# A minibinder against ribosomal RNA large subunit methyltransferase H

The starting design was a 68-residue minibinder that lay with its second strand paired against a strand of its target, ribosomal RNA large subunit methyltransferase H from the Patescibacteria group. All structures and binding effects here were computed, and experiments might show something different.

Target sequence: MLDVTILAVGKIKEKYFAEAISEYAKRLKPYASLKFVELGSIAFKEFSREKAKNDEGKKITSYLDRNGDKYAIILDERGINFSSQKFSKYLQELNKPIVFVVGGAVGLSKEVLERADYIMTLSSFTLPHELARLVLVEQIYRAVAIASNKTYHY

Starting design: GRLYYVSFYDKEDEARVYYYFSDDDETLPQSAEAAEELLRRVEASGADSITAQIFKDLLRRRIAEARQ

A model of the two together, with the target as the first chain:
Amino acid sequence: MLDVTILAVGKIKEKYFAEAISEYAKRLKPYASLKFVELGSIAFKEFSREKAKNDEGKKITSYLDRNGDKYAIILDERGINFSSQKFSKYLQELNKPIVFVVGGAVGLSKEVLERADYIMTLSSFTLPHELARLVLVEQIYRAVAIASNKTYHY
Amino acid sequence: GRLYYVSFYDKEDEARVYYYFSDDDETLPQSAEAAEELLRRVEASGADSITAQIFKDLLRRRIAEARQ
């Protein structure tokens, strides 16, 4: 059984994203322990995107350090792109607790990227962070479905 | 098993935590130590919804079972 944490910055604002994420999370229950951890985003009160990115980055790395037994997969556009089949194989072979990191609107700091055990991307397209979170949960579900029943993937 | 949803604010991680759980799945912490830590965080959050009470009761049961 997979042990997965989705660490994300900022809350889901749109109900349709929250409902879709909830549906895939429920479908995942027979196959995975799934926990969502939602860090507060940094407001642009100081009018500096770079400072907000760094401050959010410190929250992320602090979490990862307290949970150092977990394998940290960072979502970033510069990461490795998987097919669904390769992603399923990759997850099956890890055999350890996983934390996926999804950044907020300001993106991920250099410190977070340097802390990663692995950097992956969901798409060559830039995705809004709420949509990225939904796509990630759906792809995790697809990966366990592939592992459990090869006939699902035609 | 019936599926439930719980959310609470974890003061130590300064983060909102969400779980989807059931009373017959193995996704909850299996060790007494891990279950005790999670229970402490949920209690400290002040979460008191019906599903939060169910979640805490399942954690208490897991702790008792792990110590047998």

Binder Arg16 and Tyr18 made backbone hydrogen bonds with target Glu38 and Phe36, while binder Val17 and Tyr19 rested against target Lys35. Binder Leu3, Tyr20, Asp25 and Thr27 gathered around the target helix bearing Lys29. At the other end of the paired strands, binder Asp13 reached target Tyr63 and Arg66.

## The Lys29 helix and its neighboring strand

The first variant changed binder aspartate 25, a loop residue salt-bridged to target Lys29, to tryptophan. Predicted affinity was far lower, and no reliable bound structure emerged. Trading a complementary charge for a bulky ring probably removed an anchor.

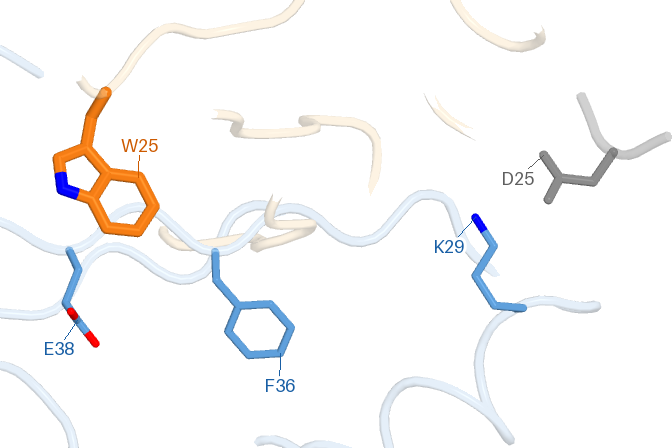
Aspartate 25 to tryptophan, overlaid on the earlier pose near target Lys29, Phe36 and Glu38, with the old side chain gray, the new one orange and target residues blue. Dashes in these pictures mark polar contacts in a single prediction; the description keeps to bonds found in a majority of the models.

Binder valine 17, which leaned against target Lys35, was mutated to threonine. This variant underperformed in silico and could not be placed with confidence. Threonine has nearly valine's shape, so its hydroxyl may have been a poor partner for the hydrocarbon stem of lysine.

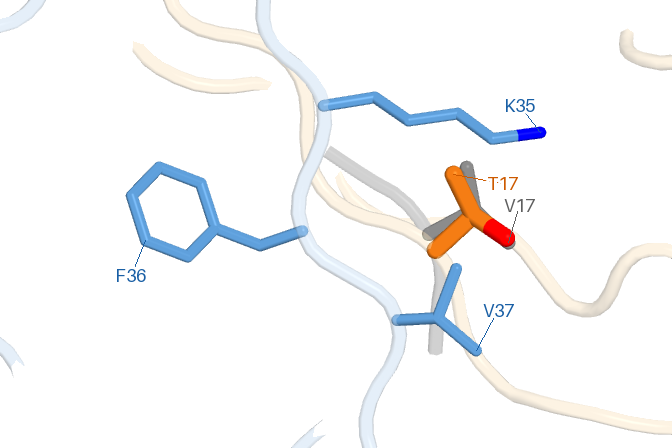
Valine 17 to threonine, beside target Lys35, Phe36 and Val37.

On the binder's first strand, leucine 3 touched target Lys26 and Lys29 and was shortened to valine. Predicted affinity was about the same, so the starting design was retained. Val3 reached only Lys26, and binder Thr27 lost a backbone hydrogen bond to target Ser33, apparently at little cost.

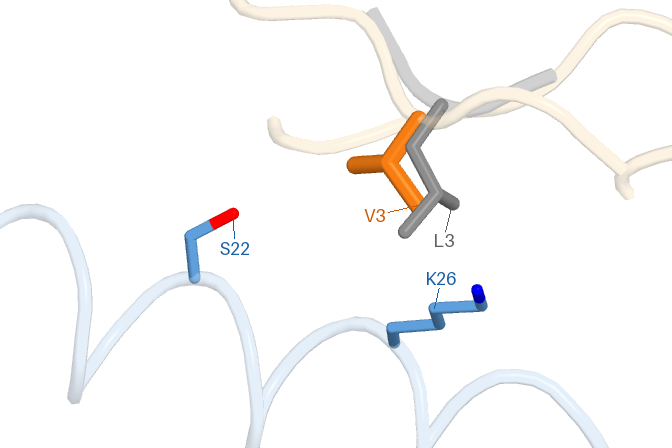
Leucine 3 to valine, near target Ser22 and Lys26, with the old binder overlaid on the new pose.

Binder tyrosine 20 was mutated to proline. The tyrosine had covered target Ser22, Ala25 and Phe36 and made a backbone hydrogen bond to Lys29. The result was a predicted gain, and this became the best design so far. Pro20 sat against target Leu34 and Phe36, while binder Tyr5 now contacted Ser22 and Phe36, hydrogen bonding to the serine. The compact proline may have made room for Tyr5, outweighing the loss of binder Asp13's salt bridge to target Arg66.

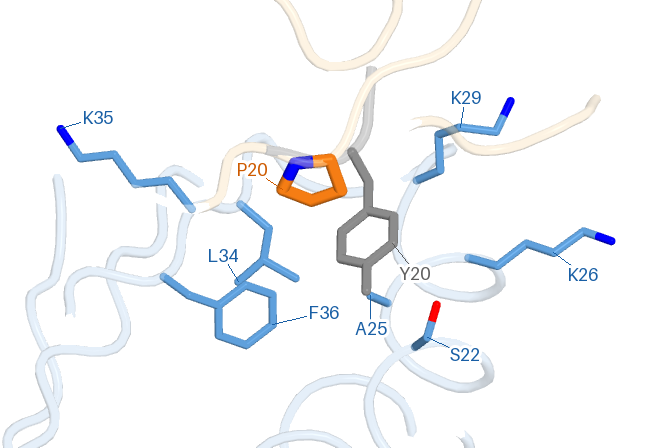
Tyrosine 20 to proline, among target Ser22, Ala25, Lys29, Leu34 and Phe36.

With Pro20 in place, binder threonine 27, then resting on target Lys29, was changed to leucine. Predicted affinity was lower. Leu27 still touched Lys29, and binder Leu3 added contact with target Ser22, so the contacts did not explain the loss. This loop position may prefer a small polar residue.

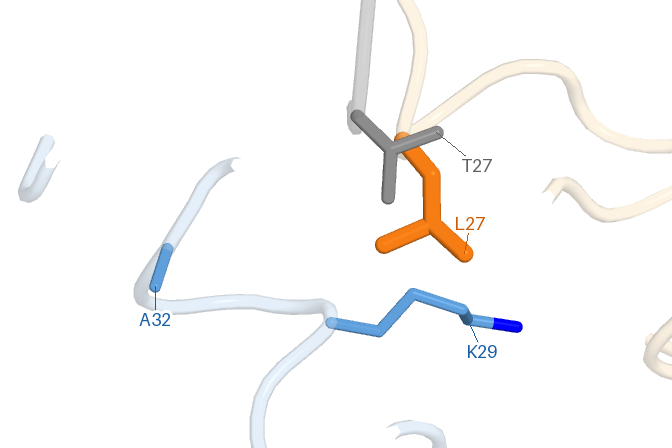
Threonine 27 to leucine, beside target Lys29 and Ala32.

## The binder's loops and second strand

One variant combined binder aspartate 13 to leucine, glutamate 14 to isoleucine and glutamate 26 to tryptophan. Asp13 had touched target Tyr63 and hydrogen bonded to Asn67, Glu14 had formed a salt bridge with target Arg66, and Glu26 had only grazed target Met1, Lys29 and Pro30. A large predicted loss followed, with no dependable pose. Stripping acidic groups from beside basic target residues was a plausible cause, though no single mutation could be blamed.

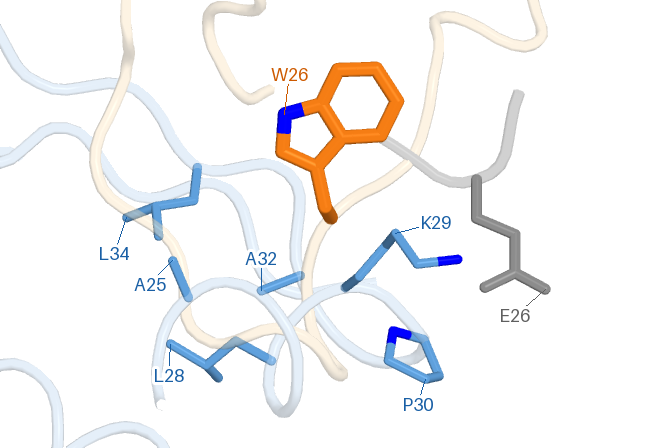
Glutamate 26 to tryptophan, overlaid on the earlier pose near target Lys29, Pro30 and Ala32.

Binder aspartate 13, the partner of target Tyr63 and Asn67, was then changed alone to glutamine. The variant underperformed the best design so far in silico. Gln13 kept those contacts and added a backbone hydrogen bond to target Arg66, so the cost may instead have come from removing negative charge near that arginine.

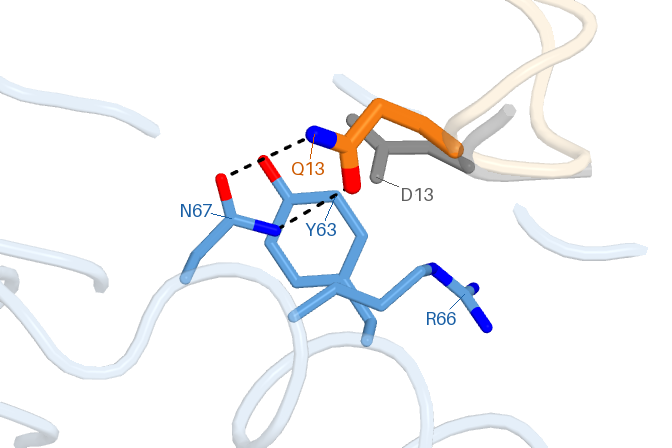
Aspartate 13 to glutamine, beside target Tyr63, Arg66 and Asn67.

Binder arginine 16 to alanine, valine 17 to glycine and threonine 27 to aspartate were tried together. Arg16 had paired with the backbone of target Glu38, while Val17 and Thr27 had touched target Lys35 and Lys29, respectively. Predicted affinity fell sharply, and the binder's placement became uncertain. Flexible glycine could have loosened the strand, but its effect was not separated from the others.

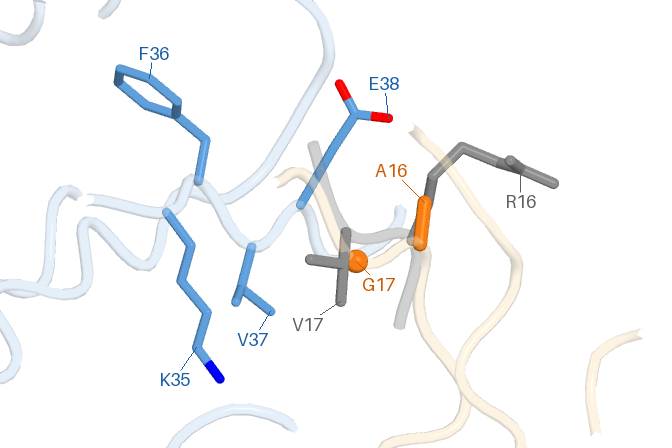
Arginine 16 to alanine and valine 17 to glycine, overlaid on the earlier pose along target Lys35 to Glu38.

## The helix face and the strand at Glu38

Binder leucine 3, by then lying against target Ala25, Lys26 and Lys29, was mutated to phenylalanine. Predicted affinity was higher, and Phe3 was carried forward with Pro20. The ring touched the same residues, although binder Tyr5 lost its hydrogen bond to target Ser22. A broader side chain probably covered the alanine and the lysine stems more fully.

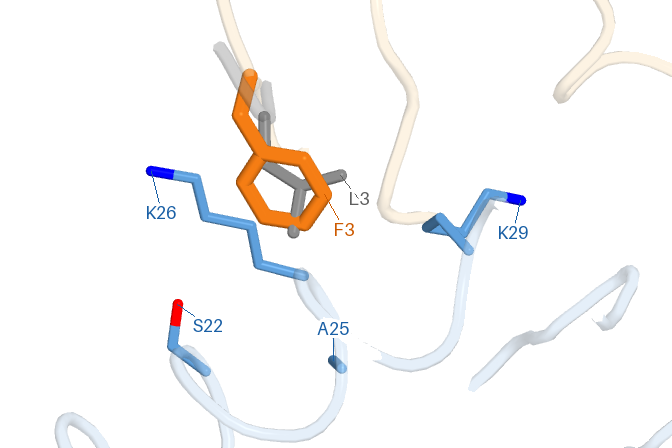
Leucine 3 to phenylalanine, near target Ser22, Ala25, Lys26 and Lys29.

The next variant changed binder phenylalanine 3 to serine, arginine 16 to alanine and proline 20 back to tyrosine. Phe3 had covered target Ala25, Lys26 and Lys29, Arg16 had paired with target Glu38, and Pro20 had touched target Ala25, Leu34 and Phe36. The predicted loss was large. Ser3 reached only Lys29, with a hydrogen bond, and Ala16 kept the backbone pairing. Tyr20 touched Ala25 and Phe36 and paired with the Leu34 backbone. Binder Tyr5 left target Ser22 and Phe36, and binder Asp13 lost its bond to target Asn67. Reduced nonpolar coverage may have contributed, though the mutations' shares were unresolved.

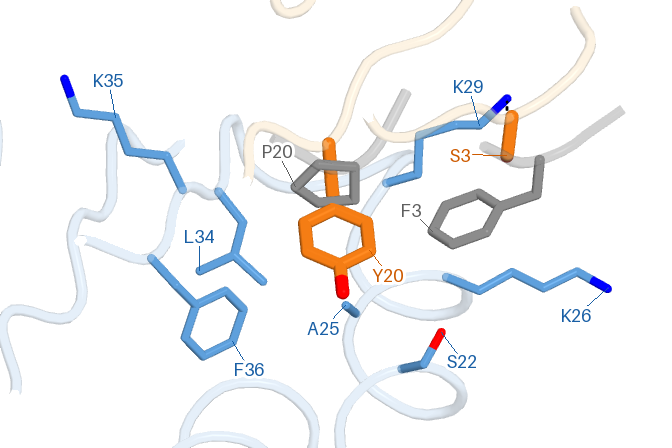
Proline 20 to tyrosine and phenylalanine 3 to serine, among target Ala25, Lys26, Lys29, Leu34 and Phe36.

Binder arginine 16, whose backbone bonded to target Glu38, was next mutated to alanine on its own. This brought a predicted loss. The pairing survived, but binder Asp13 and Val17 lost their respective contacts with target Asn67 and Lys35. Arginine may have helped seat the strand through attraction to Glu38.

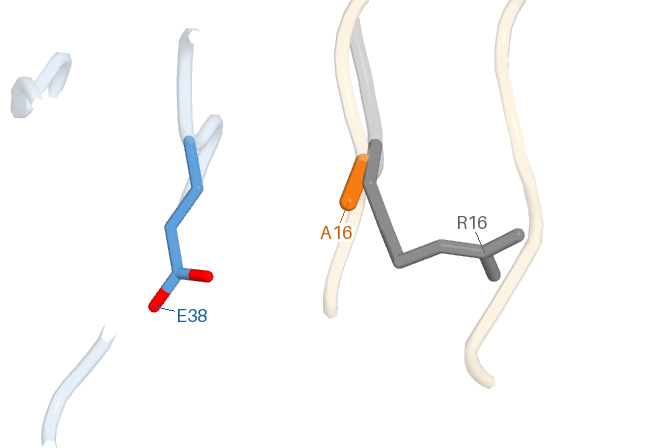
Arginine 16 to alanine, opposite target Glu38.

## Around target Met1 and Lys29

Binder threonine 27, still against target Lys29, was changed to asparagine. Predicted affinity was essentially unchanged, and threonine stayed. Asn27 kept the contact, and the salt bridge from binder Asp25 to Lys29, which had lapsed, reappeared. Set beside the leucine result, this suggested that polarity suited the position.

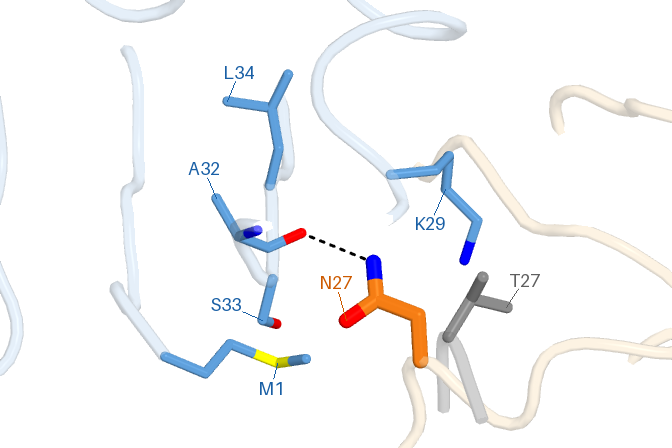
Threonine 27 to asparagine, near target Met1, Lys29, Ala32 and Ser33.

Another variant combined binder phenylalanine 8 to tyrosine, glutamine 30 to lysine and glutamate 37 to aspartate. Gln30, in a loop, had brushed target Met1, while Phe8 in the first strand and Glu37 in the first helix had no lasting target contact. The combination outperformed the best design so far in silico, and all three mutations were kept. None of the new residues engaged the target steadily, so the contacts neither explained the gain nor singled out a mutation.

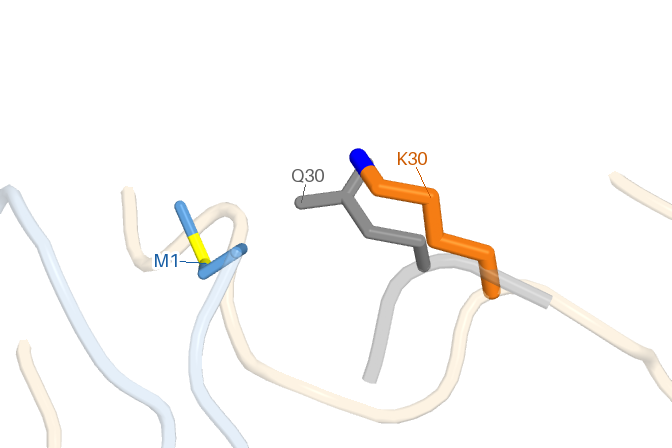
Glutamine 30 to lysine, near target Met1.

Binder serine 22, a second-strand residue that only skimmed target Lys29, was mutated to glutamine. Predicted affinity rose, making this the best design so far. Gln22 lay against Lys29, probably because its longer side chain spanned a gap that serine could not.

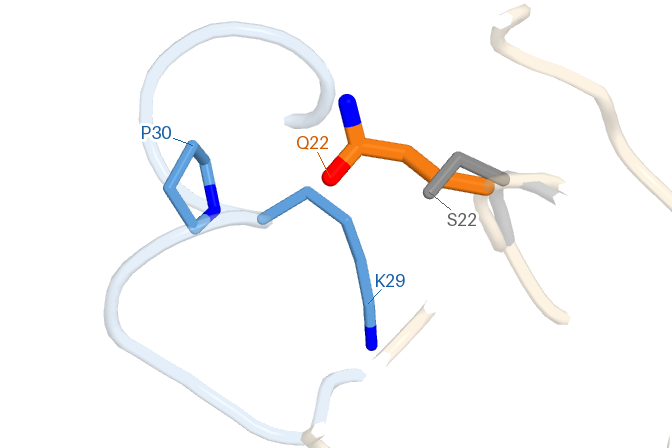
Serine 22 to glutamine on the binder, beside target Lys29 and Pro30.

## The target's charged side chains

Binder arginine 16, paired through its backbone with target Glu38, was changed to glutamate. Predicted affinity was much lower, even though the backbone bond remained. Repulsion from Glu38 was the likely reason, since arginine, alanine and glutamate fared progressively worse as the charge went from positive to negative.

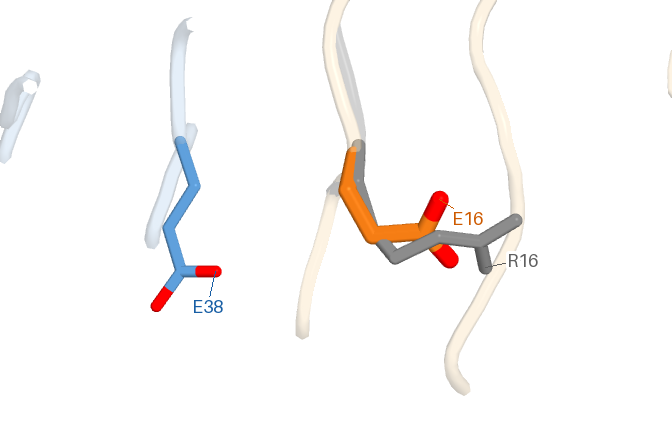
Arginine 16 to glutamate, opposite target Glu38.

Binder aspartate 25, again salt-bridged to target Lys29, was mutated to leucine. The variant underperformed by a wide margin in silico. Leu25 found no stable partner, and binder Thr27 lost the contacts it had regained with target Met1 and Ala32, along with its hydrogen bond to Lys29. Together with the tryptophan result, this suggested that the aspartate held the loop against the target.

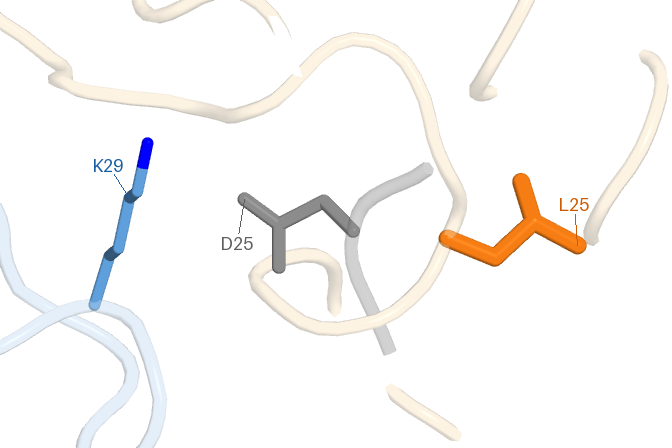
Aspartate 25 to leucine, near target Lys29.

Binder valine 17, resting on target Lys35, was changed to alanine. A large predicted loss resulted. Ala17 still touched Lys35, and binder Tyr19 gained a hydrogen bond to target Ser33, so the contacts offered no clear explanation. Alanine buries less surface and favors strands less than valine does. Given the threonine result, the position seemed to need both branching and nonpolar character.

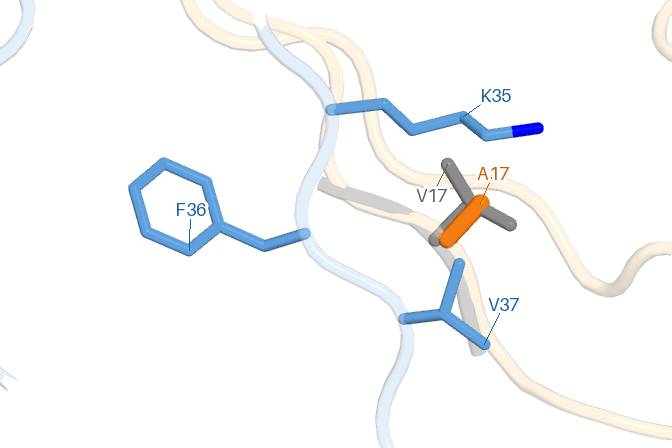
Valine 17 to alanine, beside target Lys35, Phe36 and Val37.

## The whole interface

The best design overall was the variant that introduced Gln22, and it also carried Phe3, Tyr8, Pro20, Lys30 and Asp37. Its predicted affinity was far higher than that of the starting design.

Final design: GRFYYVSYYDKEDEARVYYPFQDDDETLPKSAEAAEDLLRRVEASGADSITAQIFKDLLRRRIAEARQ

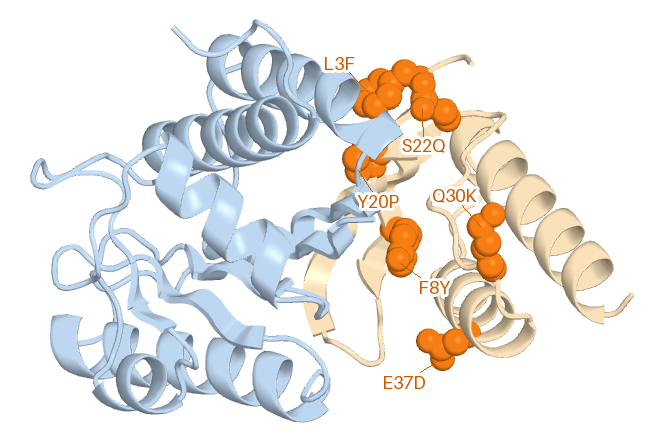
The final complex, with the target pale blue, the binder pale orange and side chains that differ from the start as orange spheres.

The predictions favored a binder strand paired with target Glu38 and Phe36 through the backbones of positions 16 and 18, with a positive side chain at 16 and with Val17 and Tyr19 against target Lys35. They favored an aromatic ring at binder position 3 over the target helix, and a compact proline at 20 that shared target Phe36 with binder Tyr5. Around target Lys29, the preferred binder residues were an acid at 25, glutamine at 22 and a small polar side chain at 27. An acid at binder position 13 suited target Tyr63, Arg66 and Asn67.

The changes to avoid, according to the same predictions, were replacing the binder's aspartates at 13 and 25 with neutral residues, removing or reversing the charge at 16, making 17 smaller or polar, and putting a larger nonpolar side chain at 27.